Interviewer: The target is a ubiquitin-like domain-containing protein, with this sequence: MSAMEVLVNDRTGRKARIKCNSDDTIGDLKKLIAAQIGTQADRIVLKKWNSILKNQIMLQDYEISDGQSLELYYS

The starting binder is this nanobody: EVQLVESGGGLVQAGESLRLSCAASGSISGALSVGWYRQPPGKQREGVAAIYRSGVILYAESVKGRFAISKANAKNTVYLQMNSLRPEDTAVYYCKVSRRGASYWGQGTQVTVSS

In silico complex, binder last:
Amino acid sequence: MSAMEVLVNDRTGRKARIKCNSDDTIGDLKKLIAAQIGTQADRIVLKKWNSILKNQIMLQDYEISDGQSLELYYS
Amino acid sequence: EVQLVESGGGLVQAGESLRLSCAASGSISGALSVGWYRQPPGKQREGVAAIYRSGVILYAESVKGRFAISKANAKNTVYLQMNSLRPEDTAVYYCKVSRRGASYWGQGTQVTVSS
Repeated sequence: MSAMEVLVNDRTGRKARIKCNSDDTIGDLKKLIAAQIGTQADRIVLKKWNSILKNQIMLQDYEISDGQSLELYYS
Repeated sequence: EVQLVESGGGLVQAGESLRLSCAASGSISGALSVGWYRQPPGKQREGVAAIYRSGVILYAESVKGRFAISKANAKNTVYLQMNSLRPEDTAVYYCKVSRRGASYWGQGTQVTVSS
């Protein structure tokens, strides 16, 4: 378990810093993002290499590191 | 320290296949991840495929269904099977191994796909 931040960018160029843990799942991260920006977690899609990330997988398992940028999309 | 040497690149025609190999100087069974990246002409290096320690495999959307990453721990080798190659797959391909505290890269192997 390790505290970290990720930077999420939407397509309008807005950025948000999200505090999380390396053993959070992608689904957990979506909930944190949703709480901070005022939306629903099930509307959030996160991608790496333009491929949709699976909710059940931990950030550390995708090798998402402290300070990494993730692209935020809405479904 | 892990040293990586890629091989298997070359010139092929569109629709053909290539298999890239990445020989590691040390064990890869304990790696946090192994993967392939590529740098197309005039572009930045981009991710292609990775196997993470958990067993999760990620492919770039542009290669999904055509490329397959694998590893042979007994041989300390990572492979990339590239099928149905297209001219846009032309790039220098790099192997990457991530271990605790460091990432290691190979020197790259050129893949050129002619139409």

Where do they meet?

Designer: The site spans target loop residues K48, W49, N50, S51, L53, I57 and E63, and helical residues Q60, D61 and Y62. Numbering is sequential along each chain, not an antibody scheme. Every structure and outcome here is a computed prediction rather than a laboratory measurement.

Interviewer: The first trial pairs S33A with S98T. Both binder serines hydrogen-bond to target E63. What's the verdict?

Designer: Unfavourable, with much weaker predicted binding. The variant cannot be placed reliably. Alanine lacks the bonding hydroxyl and threonine adds a branch, so either edit could be responsible.

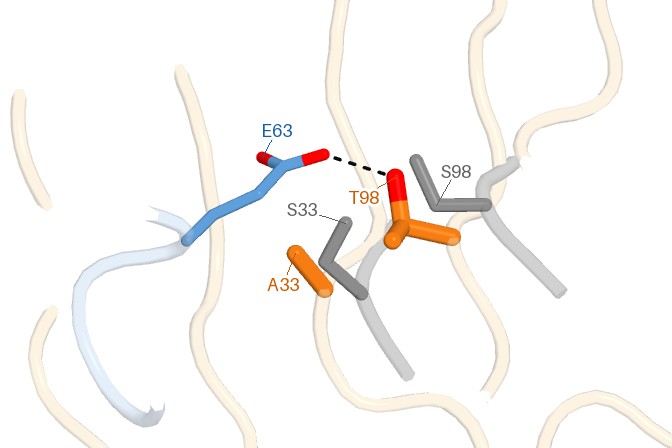
S33A and S98T beside target E63, with old side chains gray, new ones orange and target residues blue. Each close-up shows one of several predicted models, with close polar atoms joined by dashes; the text goes by what most predictions agree on, which may be fewer bonds.

Interviewer: Binder V56, in CDR2, rests against target I57 and Y62. Characterise the outcome of V56A.

Designer: Impaired binding is predicted, with no dependable pose. Alanine is probably too short to cover those hydrophobic side chains.

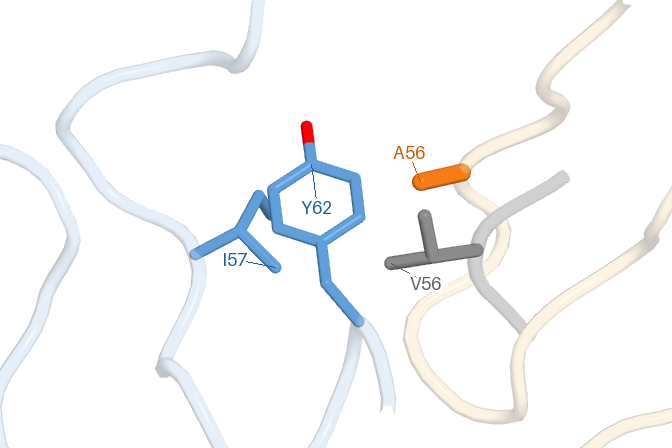
V56A beside target I57 and Y62.

Interviewer: Binder K96, in CDR3, has no steady target contact. Would a K96R variant lose grip?

Designer: No, its predicted grip tightens, so it becomes the parent sequence, the base for further edits. R96 forms a salt bridge with target E63. Arginine's longer reach and broad charged tip probably meet the carboxylate more easily.

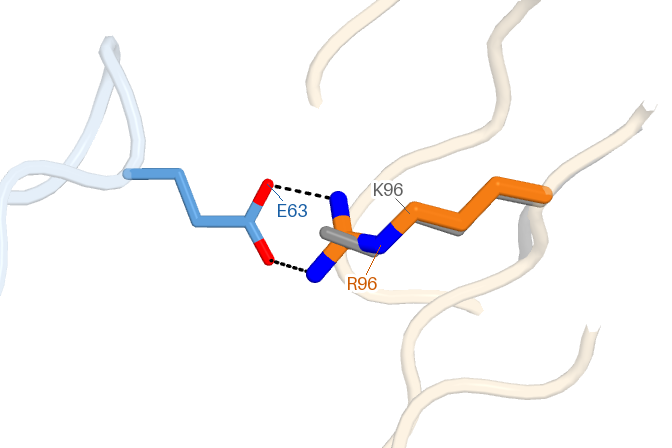
K96R beside target E63.

Interviewer: Binder Y52, in CDR2, hydrogen-bonds to target K48 and lies against D61, Y62 and E63. What's the verdict on Y52F?

Designer: Favourable: predicted binding improves, and the edit is kept. F52 retains the packing without the hydrogen bond. Binder L58 gains target L53, while binder S54 eases off target D61 and binder E61 loses a hydrogen bond to target S51. Burying the hydroxyl may cost more than its bond repays.

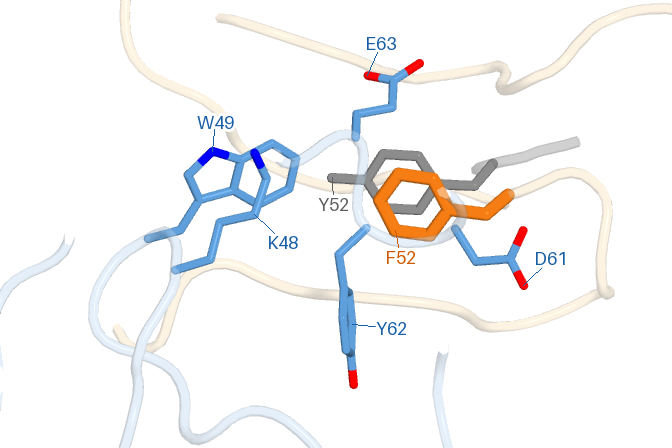
Y52F among target K48, W49, D61, Y62 and E63.

Interviewer: Binder F52 has that packing, and binder Y59 bonds through its backbone to target S51. Characterise F52Y with Y59Q.

Designer: Severely impaired binding is predicted, with no settled pose. Restoring the hydroxyl probably undoes the previous gain, but the share due to Y59Q cannot be separated.

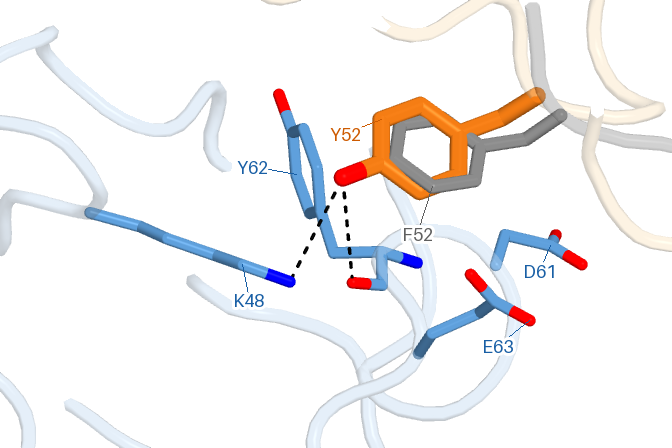
F52Y among target K48, D61, Y62 and E63.

Interviewer: Binder S33, in CDR1, hydrogen-bonds to target E63. Would S33Y loosen the grip?

Designer: Yes, the modelled grip loosens greatly, and no reliable pose emerges. The ring probably carries the hydroxyl too far out and crowds the site.

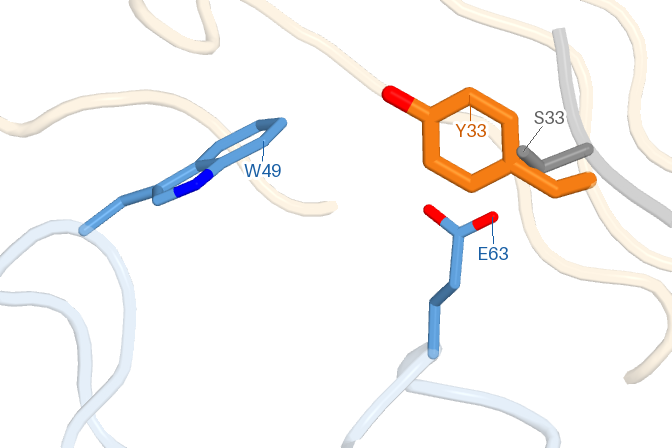
S33Y near target W49 and E63.

Interviewer: Binder S98, in CDR3, also hydrogen-bonds to target E63. What's the verdict on S98Q?

Designer: Unfavourable, with far weaker predicted binding. Q98 only grazes E63, and binder L58 loses target L53. The longer, neutral amide apparently cannot reproduce serine's bond.

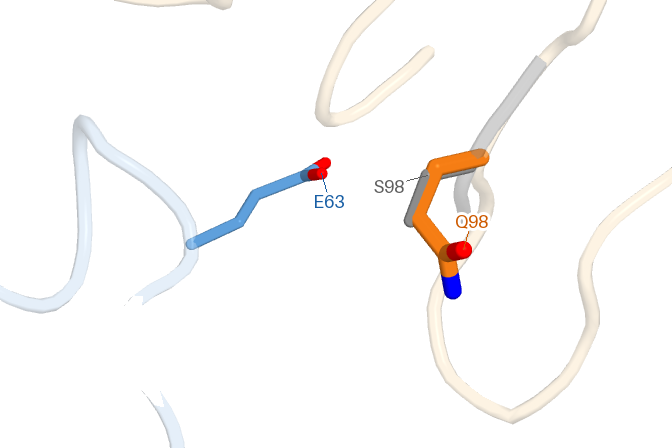
S98Q beside target E63.

Interviewer: Characterise S33K, which replaces the CDR1 serine bonded to target E63.

Designer: Greatly impaired binding is predicted, and the placement is uncertain. Lysine's charge complements glutamate, but like tyrosine it is probably too large here.

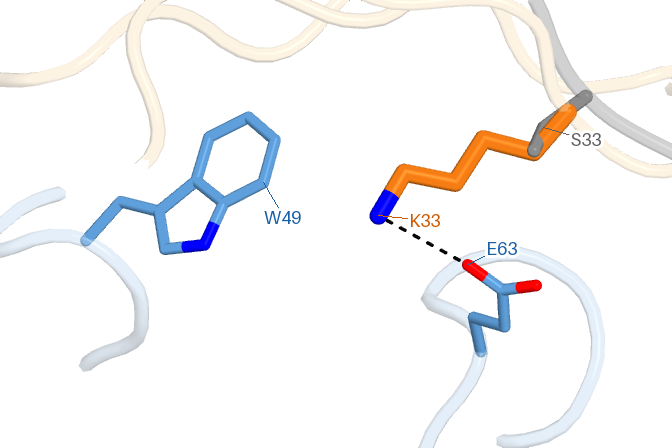
S33K near target W49 and E63.

Interviewer: Binder S54, in CDR2, now only brushes target D61. Would S54A lose grip?

Designer: No, its predicted grip tightens, and A54 joins the parent sequence. It too only brushes D61, while binder F52 gains packing against target K48. The benefit may therefore be indirect.

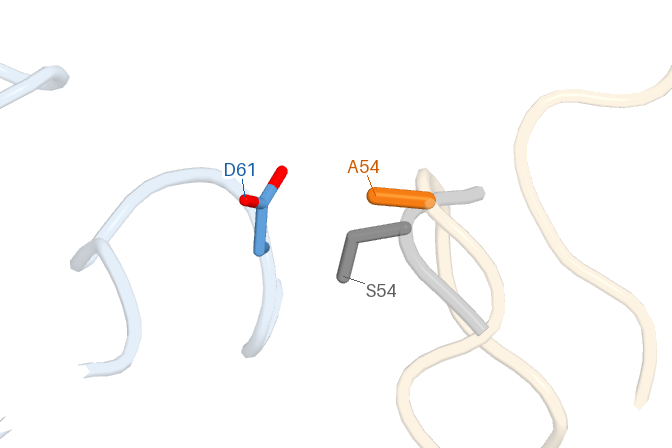
S54A beside target D61.

Interviewer: In this parent sequence, binder A54 and S98 make only faint contact with target D61 and E63, respectively. What's the verdict on A54Q with S98K?

Designer: Favourable: computed binding improves, and both carry forward. Q54 packs against D61, while K98 hardly meets E63. Binder F52 loses target D61, and binder L58 loses target Y62. Glutamine's reach or lysine's charge near this acidic patch could help, but neither is tested alone.

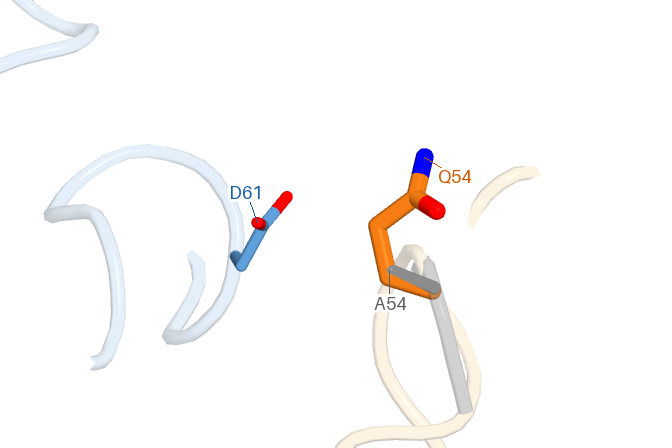
A54Q beside target D61.

Interviewer: Binder A50, in CDR2, sits against target W49. Characterise A50M.

Designer: Strongly impaired binding is predicted. M50 still meets W49, as binder A60 now does, but binder F52 trades W49 for target D61, and binder R53 loses target Q60 and D61. The extra bulk seems to shift the surrounding interface.

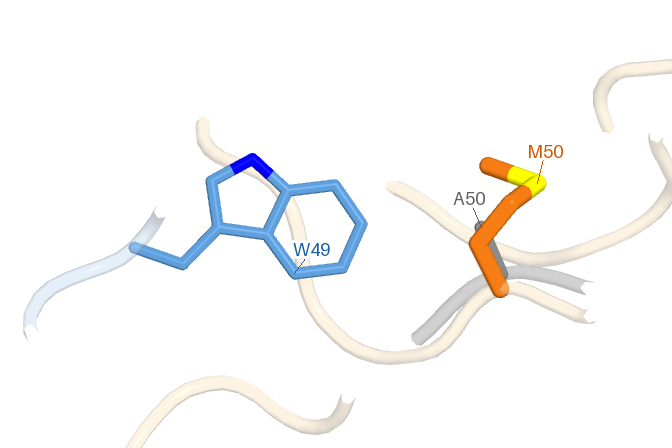
A50M beside target W49.

Interviewer: Binder F52 contacts target K48, W49, Y62 and E63, while binder L58, also in CDR2, contacts target K48, W49 and L53. Would F52R with L58E lose grip?

Designer: Yes, the predicted grip loosens sharply, leaving no trustworthy pose. Both edits put charges where hydrophobic groups pack, and burying either could be costly.

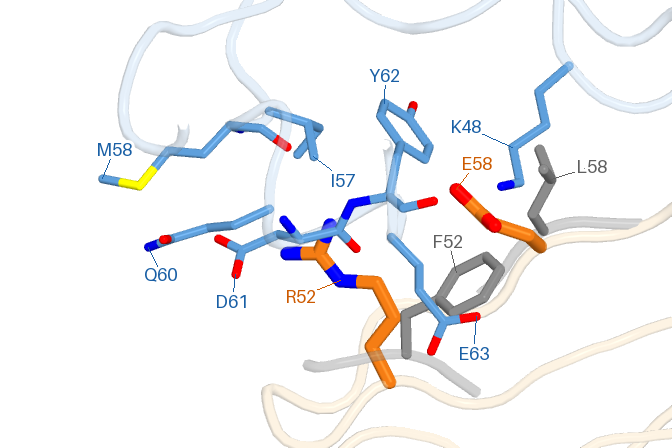
F52R and L58E laid onto the parent sequence's pose, near target K48, I57, M58, Q60, D61, Y62 and E63.

Interviewer: Binder R53, in CDR2, lies along target Q60 and D61. What's the verdict on R53Y?

Designer: Unfavourable, with weaker predicted binding. Y53 keeps D61 but loses Q60. A flexible, positive side chain probably suits this acidic helical stretch better than a rigid ring.

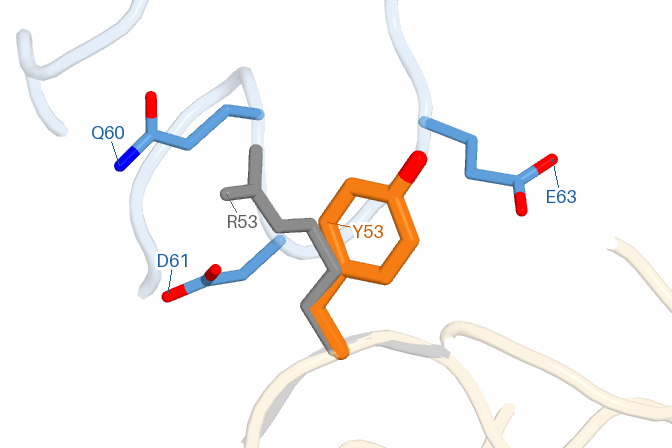
R53Y near target Q60, D61 and E63.

Interviewer: Characterise L58F, at the binder leucine nestled against target K48, W49 and L53.

Designer: Heavily impaired binding is predicted, without a clear pose. Phenylalanine is also hydrophobic, so its size and flat shape are the likely problems.

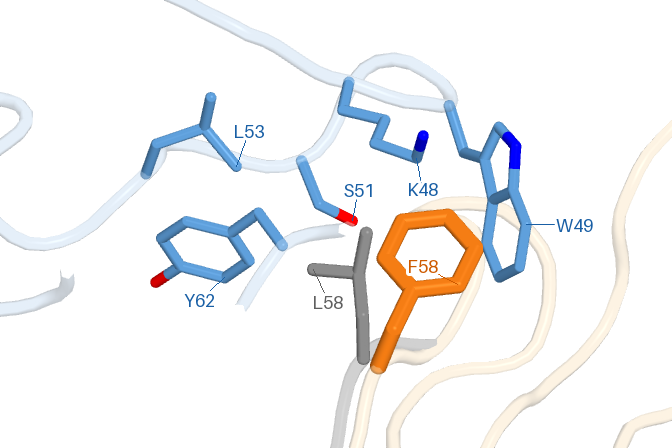
L58F laid onto the parent sequence's pose, near target K48, W49, S51, L53 and Y62.

Interviewer: Binder S33 still hydrogen-bonds to target E63. Would S33T lose grip?

Designer: No, its predicted grip stays about the same, and the parent sequence keeps serine. T33 preserves the bond, and binder K98 gains a salt bridge to E63 without evident net benefit. A small side chain with a hydroxyl seems to be what fits.

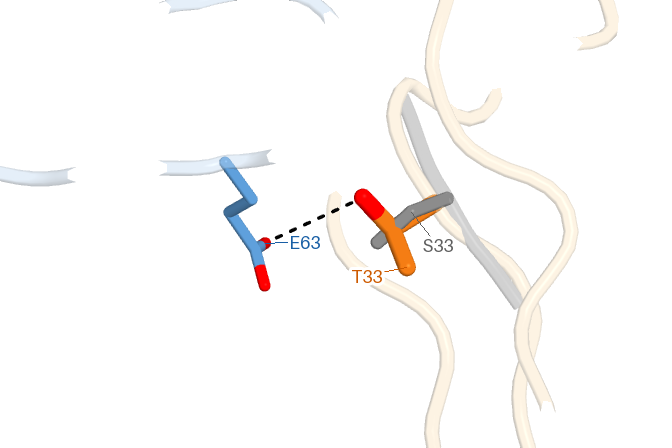
S33T beside target E63.

Interviewer: What's the verdict on F52Y alone, where the binder's ring touches target K48, W49, Y62 and E63?

Designer: Unfavourable, with much weaker predicted binding. Y52 hydrogen-bonds to K48 and swaps W49 for target D61, while binder R53 and Q54 both lose D61. Accommodating the hydroxyl appears to displace the loop, so an added hydrogen bond need not be a gain.

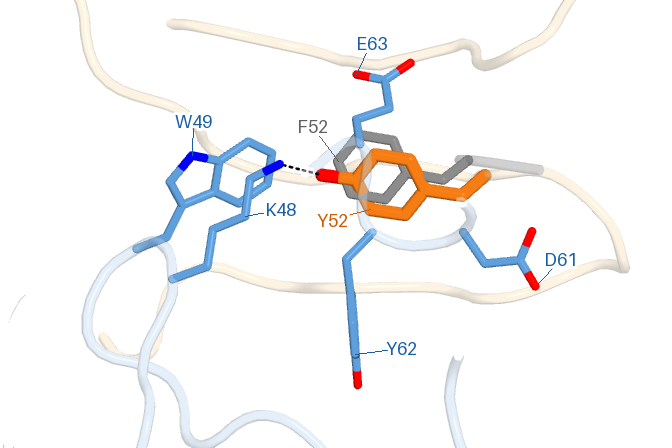
F52Y among target K48, W49, D61, Y62 and E63.

Interviewer: Characterise L58G, at the binder position touching target K48, W49 and L53.

Designer: Severely impaired binding is predicted, and the binder has no reliable placement. Glycine removes the packing side chain and may also make the strand too flexible.

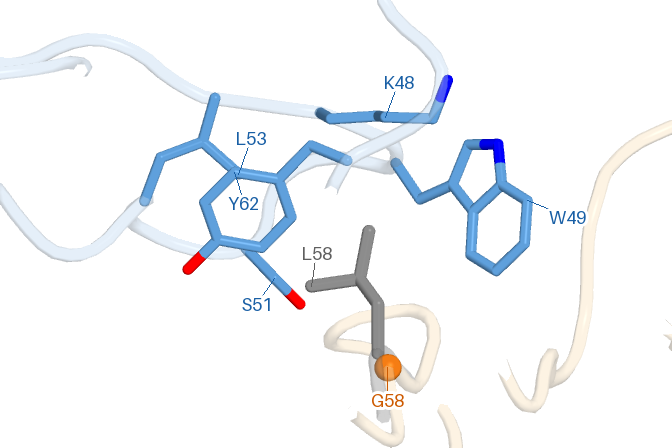
L58G laid onto the parent sequence's pose, near target K48, W49, S51, L53 and Y62.

Interviewer: Binder L58 covers that same patch, and binder R96 forms a salt bridge with target E63. Would L58A with R96W lose grip?

Designer: Yes, the expected grip is far looser, with no convincing pose. Alanine offers less packing surface and tryptophan cannot form the salt bridge. Either or both could explain it.

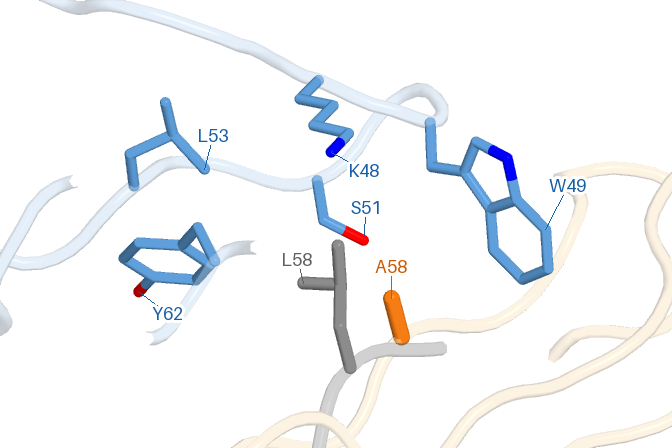
L58A near target K48, W49, S51, L53 and Y62.

Interviewer: Binder K98 only skims target E63. What's the verdict on K98G?

Designer: Unfavourable, with far weaker predicted binding. G98 also skims E63, but binder F52 exchanges target K48 and W49 for D61, which binder Q54 loses. The direct contact doesn't explain this; lost charge or a floppier CDR3 might.

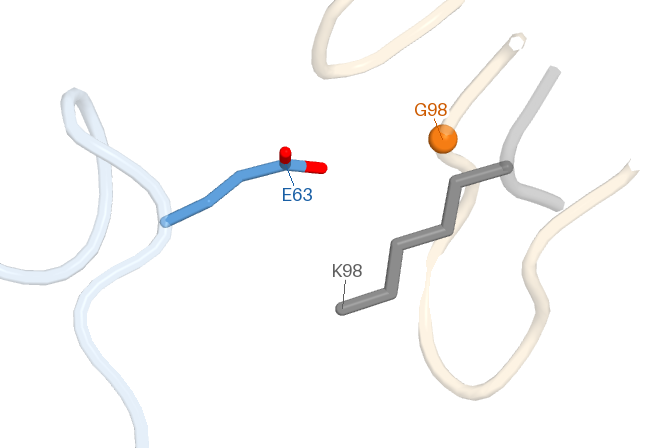
K98G beside target E63.

Interviewer: Which design comes out best overall?

Designer: The one carrying Y52F, S54Q, K96R and S98K. It is predicted to bind far better than the start, with a confidently modelled interface. Its sequence is: EVQLVESGGGLVQAGESLRLSCAASGSISGALSVGWYRQPPGKQREGVAAIFRQGVILYAESVKGRFAISKANAKNTVYLQMNSLRPEDTAVYYCRVKRRGASYWGQGTQVTVSS

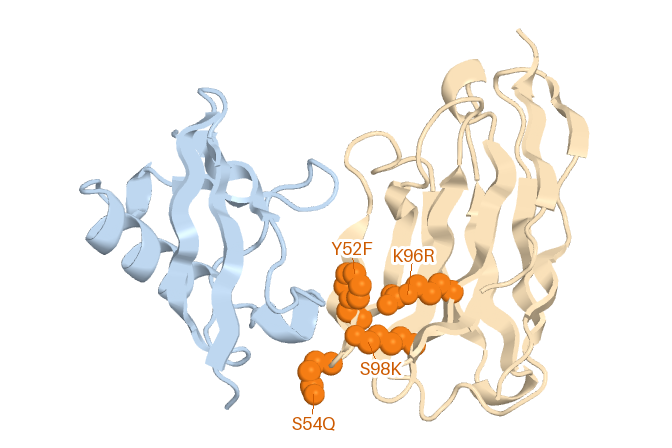
The whole final complex, with the target pale blue, the binder pale orange and side chains that differ from the start as orange spheres.

Interviewer: What does this target want from a binder?

Designer: The predictions favour a closely fitted hydrophobic centre over target K48, W49, L53, I57 and Y62. On the binder, that means phenylalanine at 52, leucine at 58, valine at 56 and a small alanine at 50. Binder Y37 also rests on target W49, and binder Y59 and E61 make backbone hydrogen bonds to that loop, though no trial isolates their roles.

Around target E63, they favour serine or threonine at binder position 33 and arginine at 96. Lysine at 98 is favoured in combination with glutamine at 54, which joins binder R53 against target D61.

They disfavour bulk at binder positions 33 and 50, tyrosine at 52 or 53, trimming 56, a ring or glycine at 58, glutamine or glycine at 98, and charging 52 and 58 together.